# Tuning a minibinder against VanB, substitution by substitution

The starting design is an 88-residue minibinder that rests its second and third helices, and nearby loops, against vanillate O-demethylase oxidoreductase VanB from Lysobacter lacus. All structures and binding outcomes here are computed predictions, not experimental measurements.

Target sequence: MQATTDAIERSIVINAPRERVWRALTDTTEFGTWFGAKLQGQSFTAGQRVRGPITSCGHEHIDFDVVVERIEPQTVLAYRWHPYPVDPSVDYSAETPTLVTFTLSEAPDGATRVTVVESGFEQVPPARRLEAFRMNDRGWAAQLDCLARHVEHA

Starting binder: SRAEEVRERAREELIEAYREKYGEDASEEEESEDPDVISLKELLDIIDELFDHYLEELGDDVTDENLEKIVRRLLRPGFYMLAFFPPR

Predicted complex (target, then binder):
């Protein structure tokens, strides 16, 4: 990426083995618990749409709504969605989605590094691009903390 | 300036909401000691960046009316951001 607002990249080290972290990312009930969405009964499978209402306070008018692009066991989960979809009067499905990619790698002492990259913000309409970038950038930092707390205290 | 007054109004609404959620002693200029929660400083830094961007979009069209639209435009992402984080 060549511009400072083209992609978000955030990382965290979680004190848990890779397979435990992977389950938290890919079991839709667990994902929904730490992320704040009702997703149970669905599967993260390449090509599948996964959708459910956001459950966190202040965001109840927003759906989690993704199409899974790639899943490589214990290594990569990638999906497409529309960042910062806060206006209920707008049909965001007409926009080009961004790509969210979670990657797991080894960290010292048996821990797991989770890196999330969200890319494609240059395809977000200019009128909302900076808002979407800043909100999702800080949002990913917060959500990785939630993931870590979920895994480490569950 | 008028632009600075507009920015401060949006900031004050968010400061009040932040302090209601996390405590009256939050500093506008210092990082929070709690790493699990966005600091008031970090929230306001993001809001200031958005303000500068919206002002640049206006170019020469900096009128009282357009500045008032910026206040309303700033509050949505500010409250959205604040809602990301649980209460302590």
């Amino acid at each position: 990426m060549q511009a400072t607002t083209d992609a978000i990249e955030r990382s965290i080290v979680i004190n848990a083995p890779r397979e435990r972290v992977w389950r938290a990312l890919t079991d839709t009930t667990e994902f929904g618990t730490w992320f704040g969405a009702k997703l149970q009964g669905q599967s993260f499978t390449a090509g599948q749409r996964v959708r459910g209402p956001i459950t966190s306070c202040g965001h109840e008018h927003i759906d989690f709504d993704v199409v899974v692009e790639r899943i490589e066991p214990q290594t990569v989960l990638a999906y497409r969605w529309h960042p910062y979809p806060v206006d209920p009067s707008v049909d965001y499905s007409a926009e080009t989605p961004t790509l969210v990619t979670f990657t797991l790698s080894e960290a010292p002492d048996g821990a797991t590094r989770v890196t999330v990259v969200e890319s494609g913000f240059e395809q977000v309409p200019p009128a909302r691009r900076l808002e979407a970038f800043r909100m999702n950038d800080r949002g990913w930092a917060a959500q990785l903390d939630c993931l870590a707390r979920h895994v480490e205290h569950a | 300036s008028r632009a600075e007054e507009v920015r401060e109004r949006a900031r004050e609404e968010l400061i009040e909401a932040y302090r209601e959620k996390y405590g009256e002693d939050a500093s506008e200029e210092e990082e929070s000691e709690d790493p699990d929660v966005i600091s008031l400083k970090e929230l306001l830094d993001i809001i200031d960046e958005l303000f500068d961007h919206y002002l640049e979009e206006l170019g020469d069209d900096v009128t009282d009316e357009n500045l008032e639209k910026i206040v309303r435009r700033l509050l949505r992402p500010g409250f959205y951001m604040l809602a990301f984080f649980p209460p302590r």

The binder lies along a helical stretch of the target that includes L130, E131, R134, M135 and R138, while its third helix also reaches the loops bearing target H59 and V86. Each new design is compared with the parent, the best design so far.

## 1. What does valine do at position 49?

E49V replaces a glutamate in the binder's second helix that forms a salt bridge with target R134. The calculation strongly disfavors it. No reliable pose emerges, plausibly because valine cannot pair with the arginine's charge.

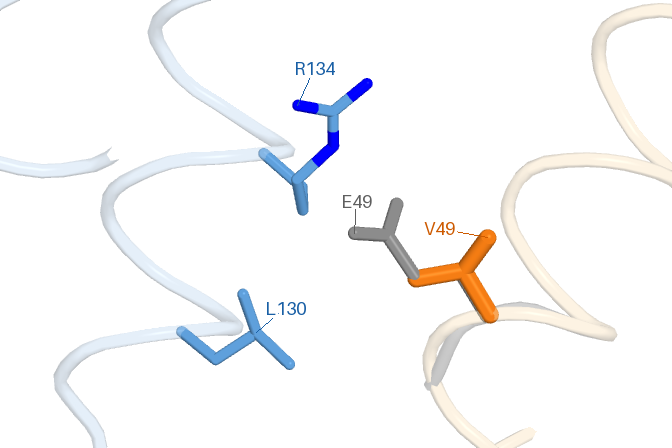
E49V overlaid on the parent's pose, with the old side chain gray, the new one orange and target L130 and R134 blue. Dashes in these pictures mark polar contacts in a single prediction; the discussion ignores those that don't recur across predictions.

## 2. How does a hydroxyl fit at position 84?

F84Y alters a ring in the binder's third helix that packs against target H59 and G139. The design ranks better and becomes the parent. Tyrosine stays against G139 and hydrogen-bonds to its backbone, which probably outweighs the lost packing on H59 and between binder Y80 and target I62.

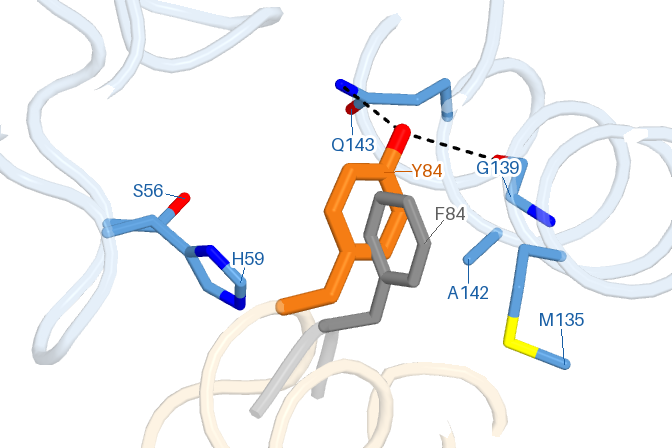
F84Y amid target H59, M135, G139 and A142.

## 3. Are isoleucine and leucine interchangeable at position 38?

I38L reshapes a binder loop residue resting on target R138. It is predicted to be tolerated, with no gain, so the parent stays. Leucine only grazes R138, and binder D36 trades target R149 for R10. A new hydrogen bond from binder P35's backbone to R138 may help compensate.

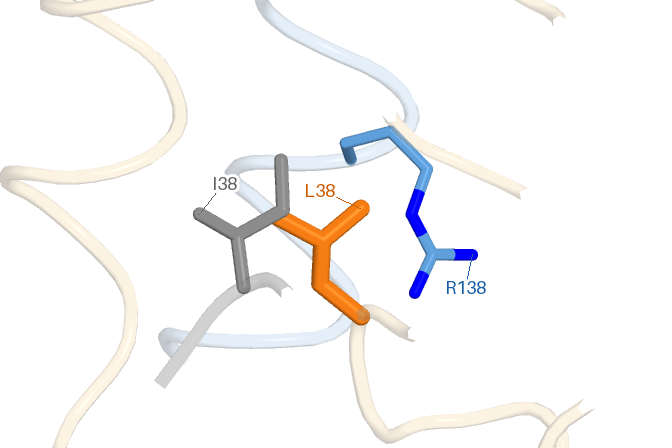
I38L beside target R138.

## 4. What happens with leucine at position 35?

P35L replaces a binder loop proline that only brushes target R138 and D145. This is computed to be unfavorable. Leucine hardly touches R138 either, so the contacts explain little; proline may help by stiffening the loop.

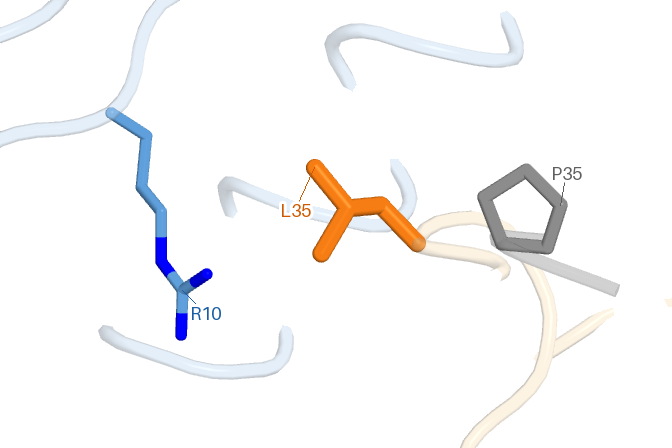
P35L near target R10, with the parent overlaid on the new pose.

## 5. How does tryptophan fare at position 42?

E42W swaps out a glutamate in the binder's second helix that both packs against target R138 and forms a salt bridge with it. The design ranks far worse. Its placement becomes uncertain, suggesting that a bulky neutral ring is a poor stand-in for the charge pair.

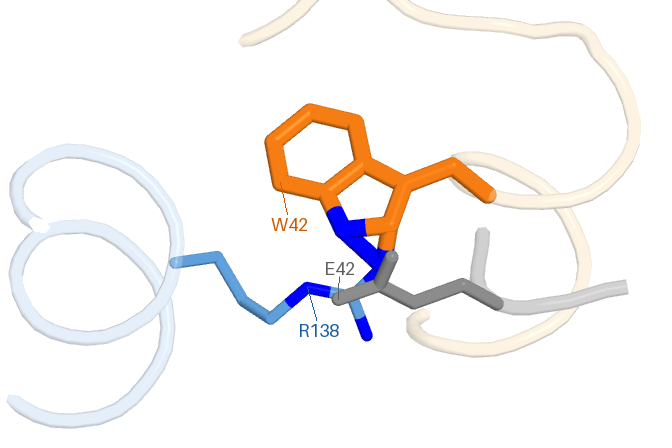
E42W next to target R138.

## 6. What do leucine and methionine do at positions 49 and 50?

E49L and L50M come together in the binder's second helix, where E49 pairs with target R134 and L50 packs on target L130 and E131. The combination is predicted to be severely damaging. No dependable pose is found. Losing the salt bridge could suffice, as E49V suggests, but the two effects cannot be separated.

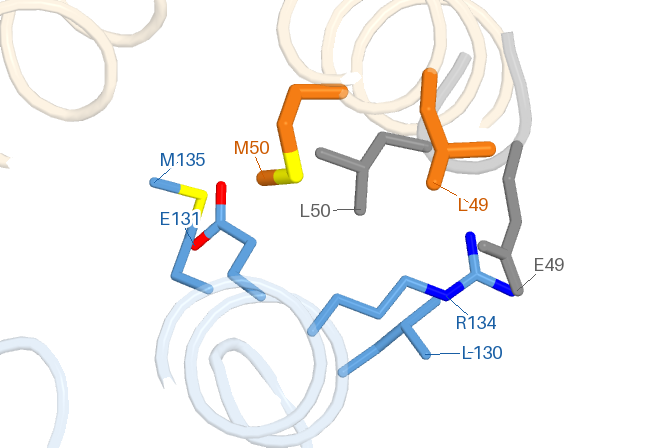
E49L and L50M facing target L130, E131, R134 and M135.

## 7. How does the tail respond to valine and tyrosine?

F85V and R88Y change the binder's tail, where F85 lies against target R138 and A142 and R88 has no lasting contact. The calculation disfavors the pair. Valine makes no stable contact, tyrosine merely skims target T33, W34 and F35, and binder Y80 loses its backbone hydrogen bond to target H59. Removing the ring at 85 is a plausible cause, though neither substitution is tested alone.

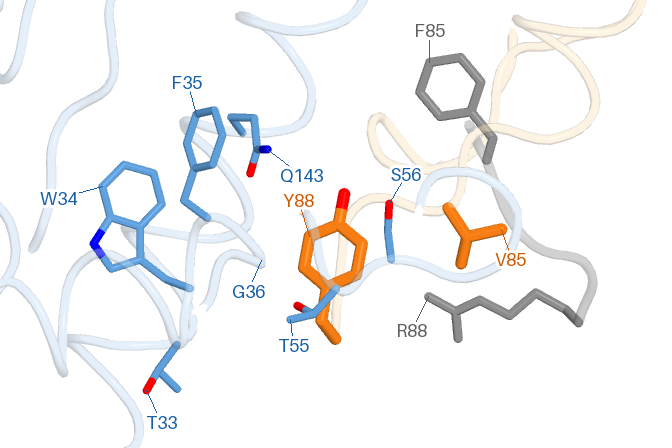
F85V and R88Y with target T33, W34 and F35, the parent overlaid on the new pose.

## 8. What does a smaller side chain do at position 50?

L50A trims the binder leucine that sits on target L130 and E131. The design ranks worse. Alanine keeps no regular contact, the binder shifts, and its D36 loses the salt bridge to target R149. Leucine probably helps seat the second helix.

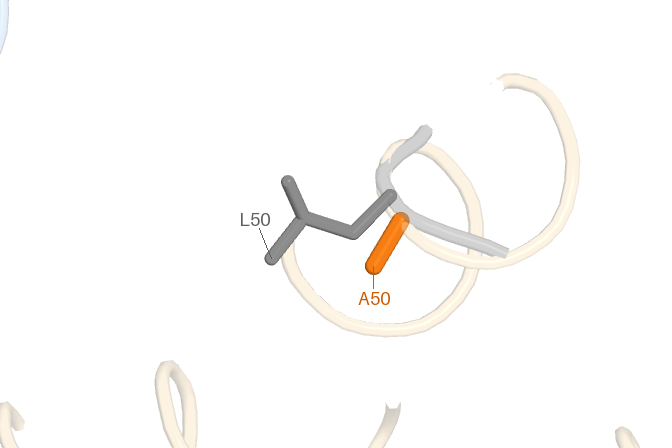
L50A with the parent overlaid on the new pose and no target residue near enough to draw.

## 9. How does methionine compare with arginine at position 73?

R73M replaces an arginine in the binder's third helix that pairs with target E131 and hydrogen-bonds to the backbone of target A127. The change is predicted to be damaging. Methionine only brushes E131, so it seems that length without polar groups is not enough here.

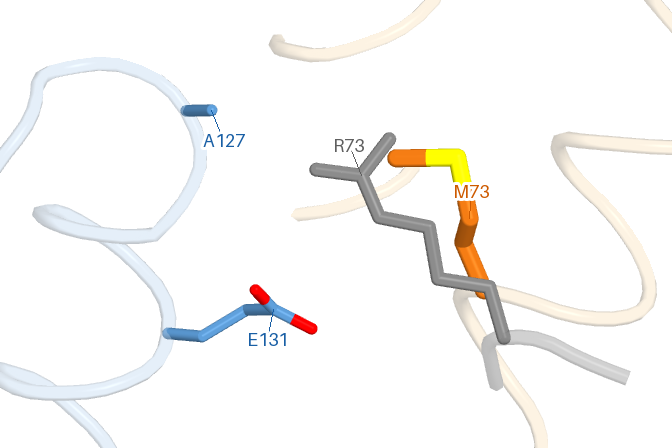
R73M beside target A127 and E131.

## 10. What follows from reversing the charge at position 49?

E49K puts lysine where the binder's glutamate packs and pairs with target R134. It is computed to be highly unfavorable. Again there is no trustworthy pose. Lysine may repel R134, but the shared feature of all the substitutions here is the missing negative charge.

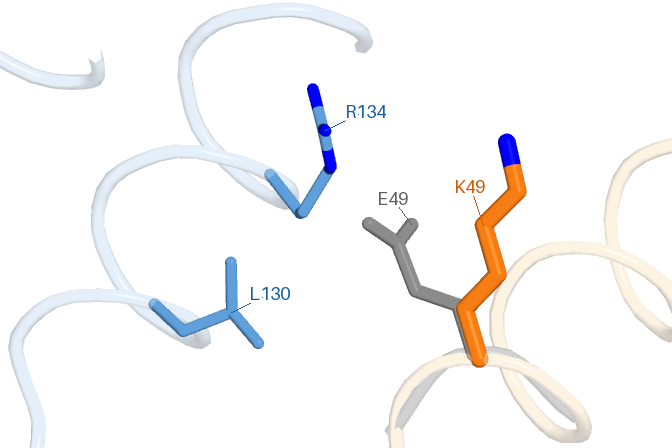
E49K overlaid on the parent's pose near target L130 and R134.

## 11. What do serine at 36 and tryptophan at 85 do together?

D36S and F85W alter separate binder loops: D36 forms a salt bridge with target R149, and F85 rests on target R138 and A142. The pair is favored by the calculation, and both pass into the new parent. The pose shifts, serine hydrogen-bonds to R149, and tryptophan has no consistent contact in this model. Removing an acid near target D145 might ease repulsion, but neither substitution can be credited alone.

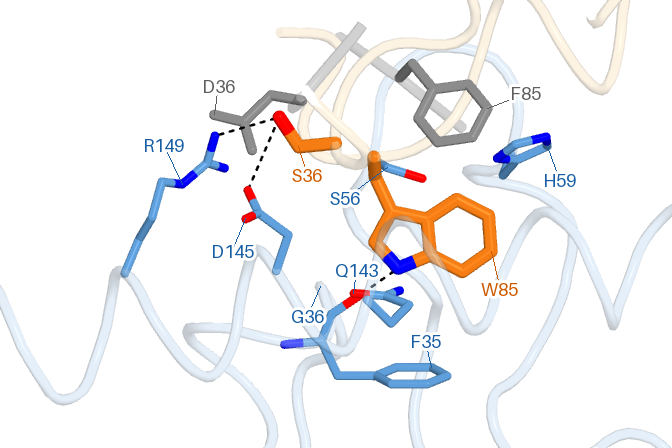
D36S and F85W with target F35, H59, D145 and R149.

## 12. How does threonine behave at position 38?

I38T puts a smaller, polar side chain in place of a binder isoleucine that now only grazes target R138. The design ranks much worse. Threonine gains a hydrogen bond to R138, so the contacts do not explain the drop. Since leucine was tolerated earlier, hydrophobic bulk may matter here.

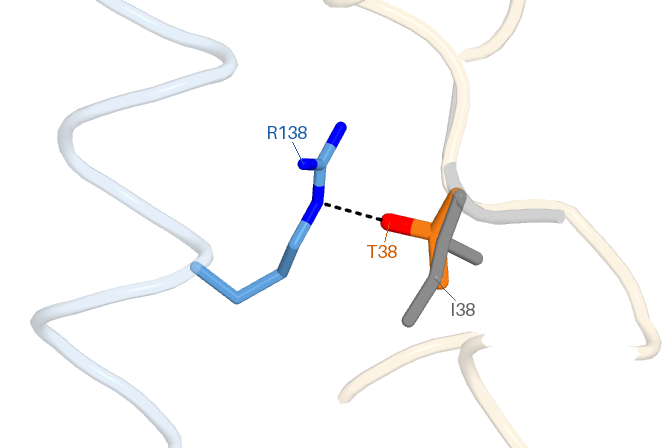
I38T alongside target R138.

## 13. What does an aromatic ring do at position 77?

P77F replaces a proline in the binder's third helix that packs on target M135. This is predicted to be advantageous, and the design takes over as parent. Phenylalanine spreads across target Y84, E131, R134 and M135, with a backbone hydrogen bond to that Y84. The ring probably fills space that proline left open, and removing proline may also suit the helix.

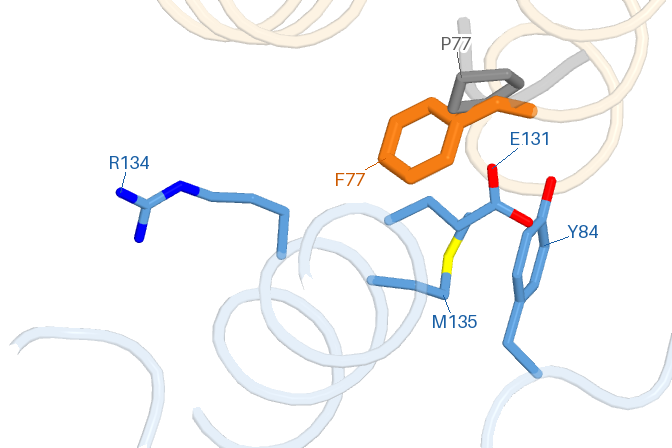
P77F among target Y84, E131, R134 and M135.

## 14. What does a larger side chain do at position 50?

L50W enlarges the binder leucine lying on target L130 and E131. The calculation finds it strongly unfavorable. Tryptophan keeps both contacts and adds target R134, but the pose moves, and binder F77 loses its hydrogen bond to target Y84. Taken with L50A, this suggests a site that fits a medium-sized side chain.

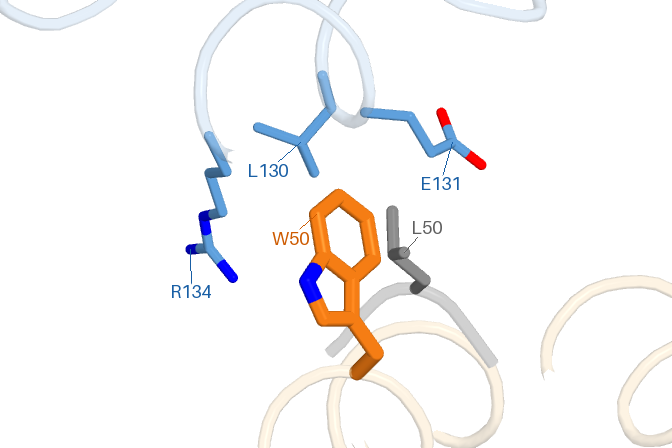
L50W against target L130, E131 and R134.

## 15. How do tyrosine and tryptophan compare at position 85?

W85Y changes a binder ring that, in the current parent, lies across target M135, R138, G139 and A142. The two designs rank about equally, and tryptophan stays. Tyrosine packs on A142 and hydrogen-bonds to R138, including its backbone, apparently trading broad packing for polar contacts.

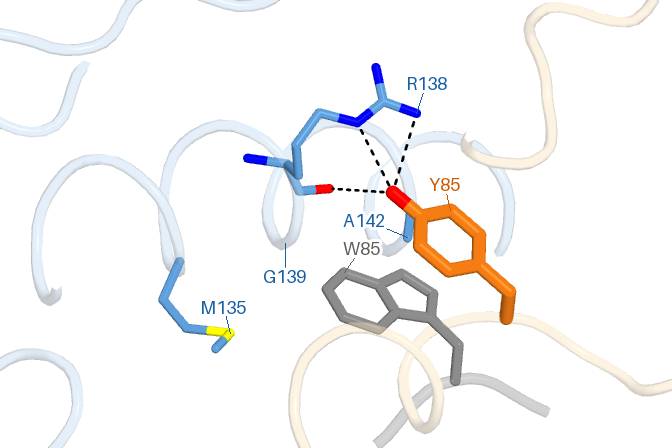
W85Y with target M135, R138, G139 and A142.

## 16. What does tyrosine do at position 76?

R76Y replaces an arginine in the binder's third helix that packs on target V86 and D87 and forms a salt bridge with the latter. It is computed to be neutral and is not carried forward. Tyrosine keeps the V86 contact and hydrogen-bonds to target H61, perhaps offsetting the lost bridge.

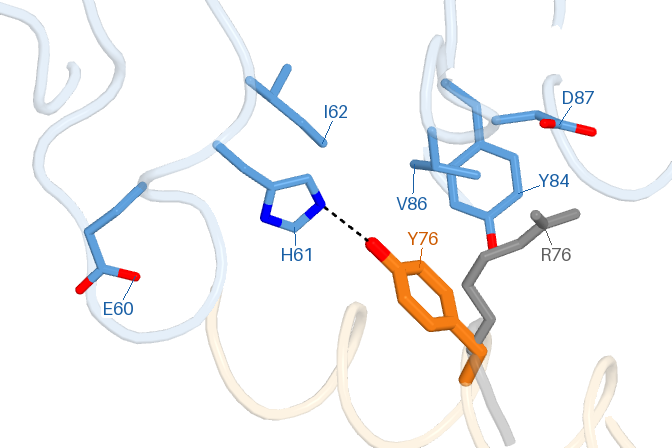
R76Y near target H61, V86 and D87.

## 17. How does glutamine compare with valine at position 37?

V37Q changes a binder loop residue whose backbone hydrogen-bonds to target R138. The substitution is predicted to be tolerated without benefit, leaving the parent in place. The same bond persists, as might be expected of a contact made by the main chain.

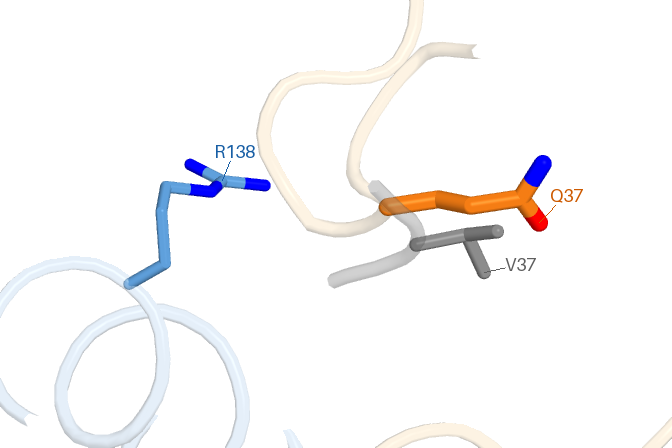
V37Q beside target R138.

## What VanB wants from a binder

The best design is number 13, carrying D36S, P77F, F84Y and F85W. It ranks far better than the start, and its interface is predicted with confidence.

Final binder: SRAEEVRERAREELIEAYREKYGEDASEEEESEDPSVISLKELLDIIDELFDHYLEELGDDVTDENLEKIVRRLLRFGFYMLAYWPPR

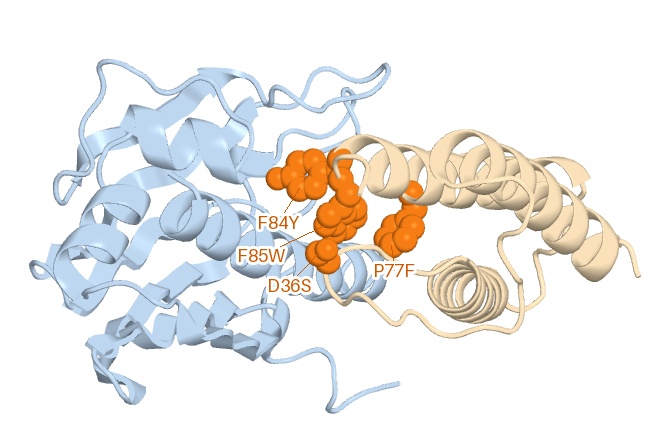
The final complex, with the target pale blue, the binder pale orange and side chains that differ from the start as orange spheres.

The predictions favor complementary charges along the target's helical stretch: binder E42 against target R138, E49 against R134 and R73 against E131. Between these pairs they favor well-fitted hydrophobic side chains, with leucine at binder position 50 and phenylalanine at 77 over target M135.

Toward the binder's tail, the calculations prefer aromatics. Tyrosine is favored at 84, although in the final model it packs on target I54 and no longer bonds to G139. Tryptophan and tyrosine do equally well at 85. In the binder's earlier loop, the predictions support proline at 35 and isoleucine or leucine at 38, while serine at 36 is favored only as tested, alongside W85. Positions 37 and 76 appear to allow some freedom.

The changes to avoid, by these predictions, are removing the charges at binder positions 42, 49 or 73, making 50 much smaller or larger, and putting threonine at 38. An added contact is no guarantee of progress, since I38T and L50W both gain one and still rank far worse.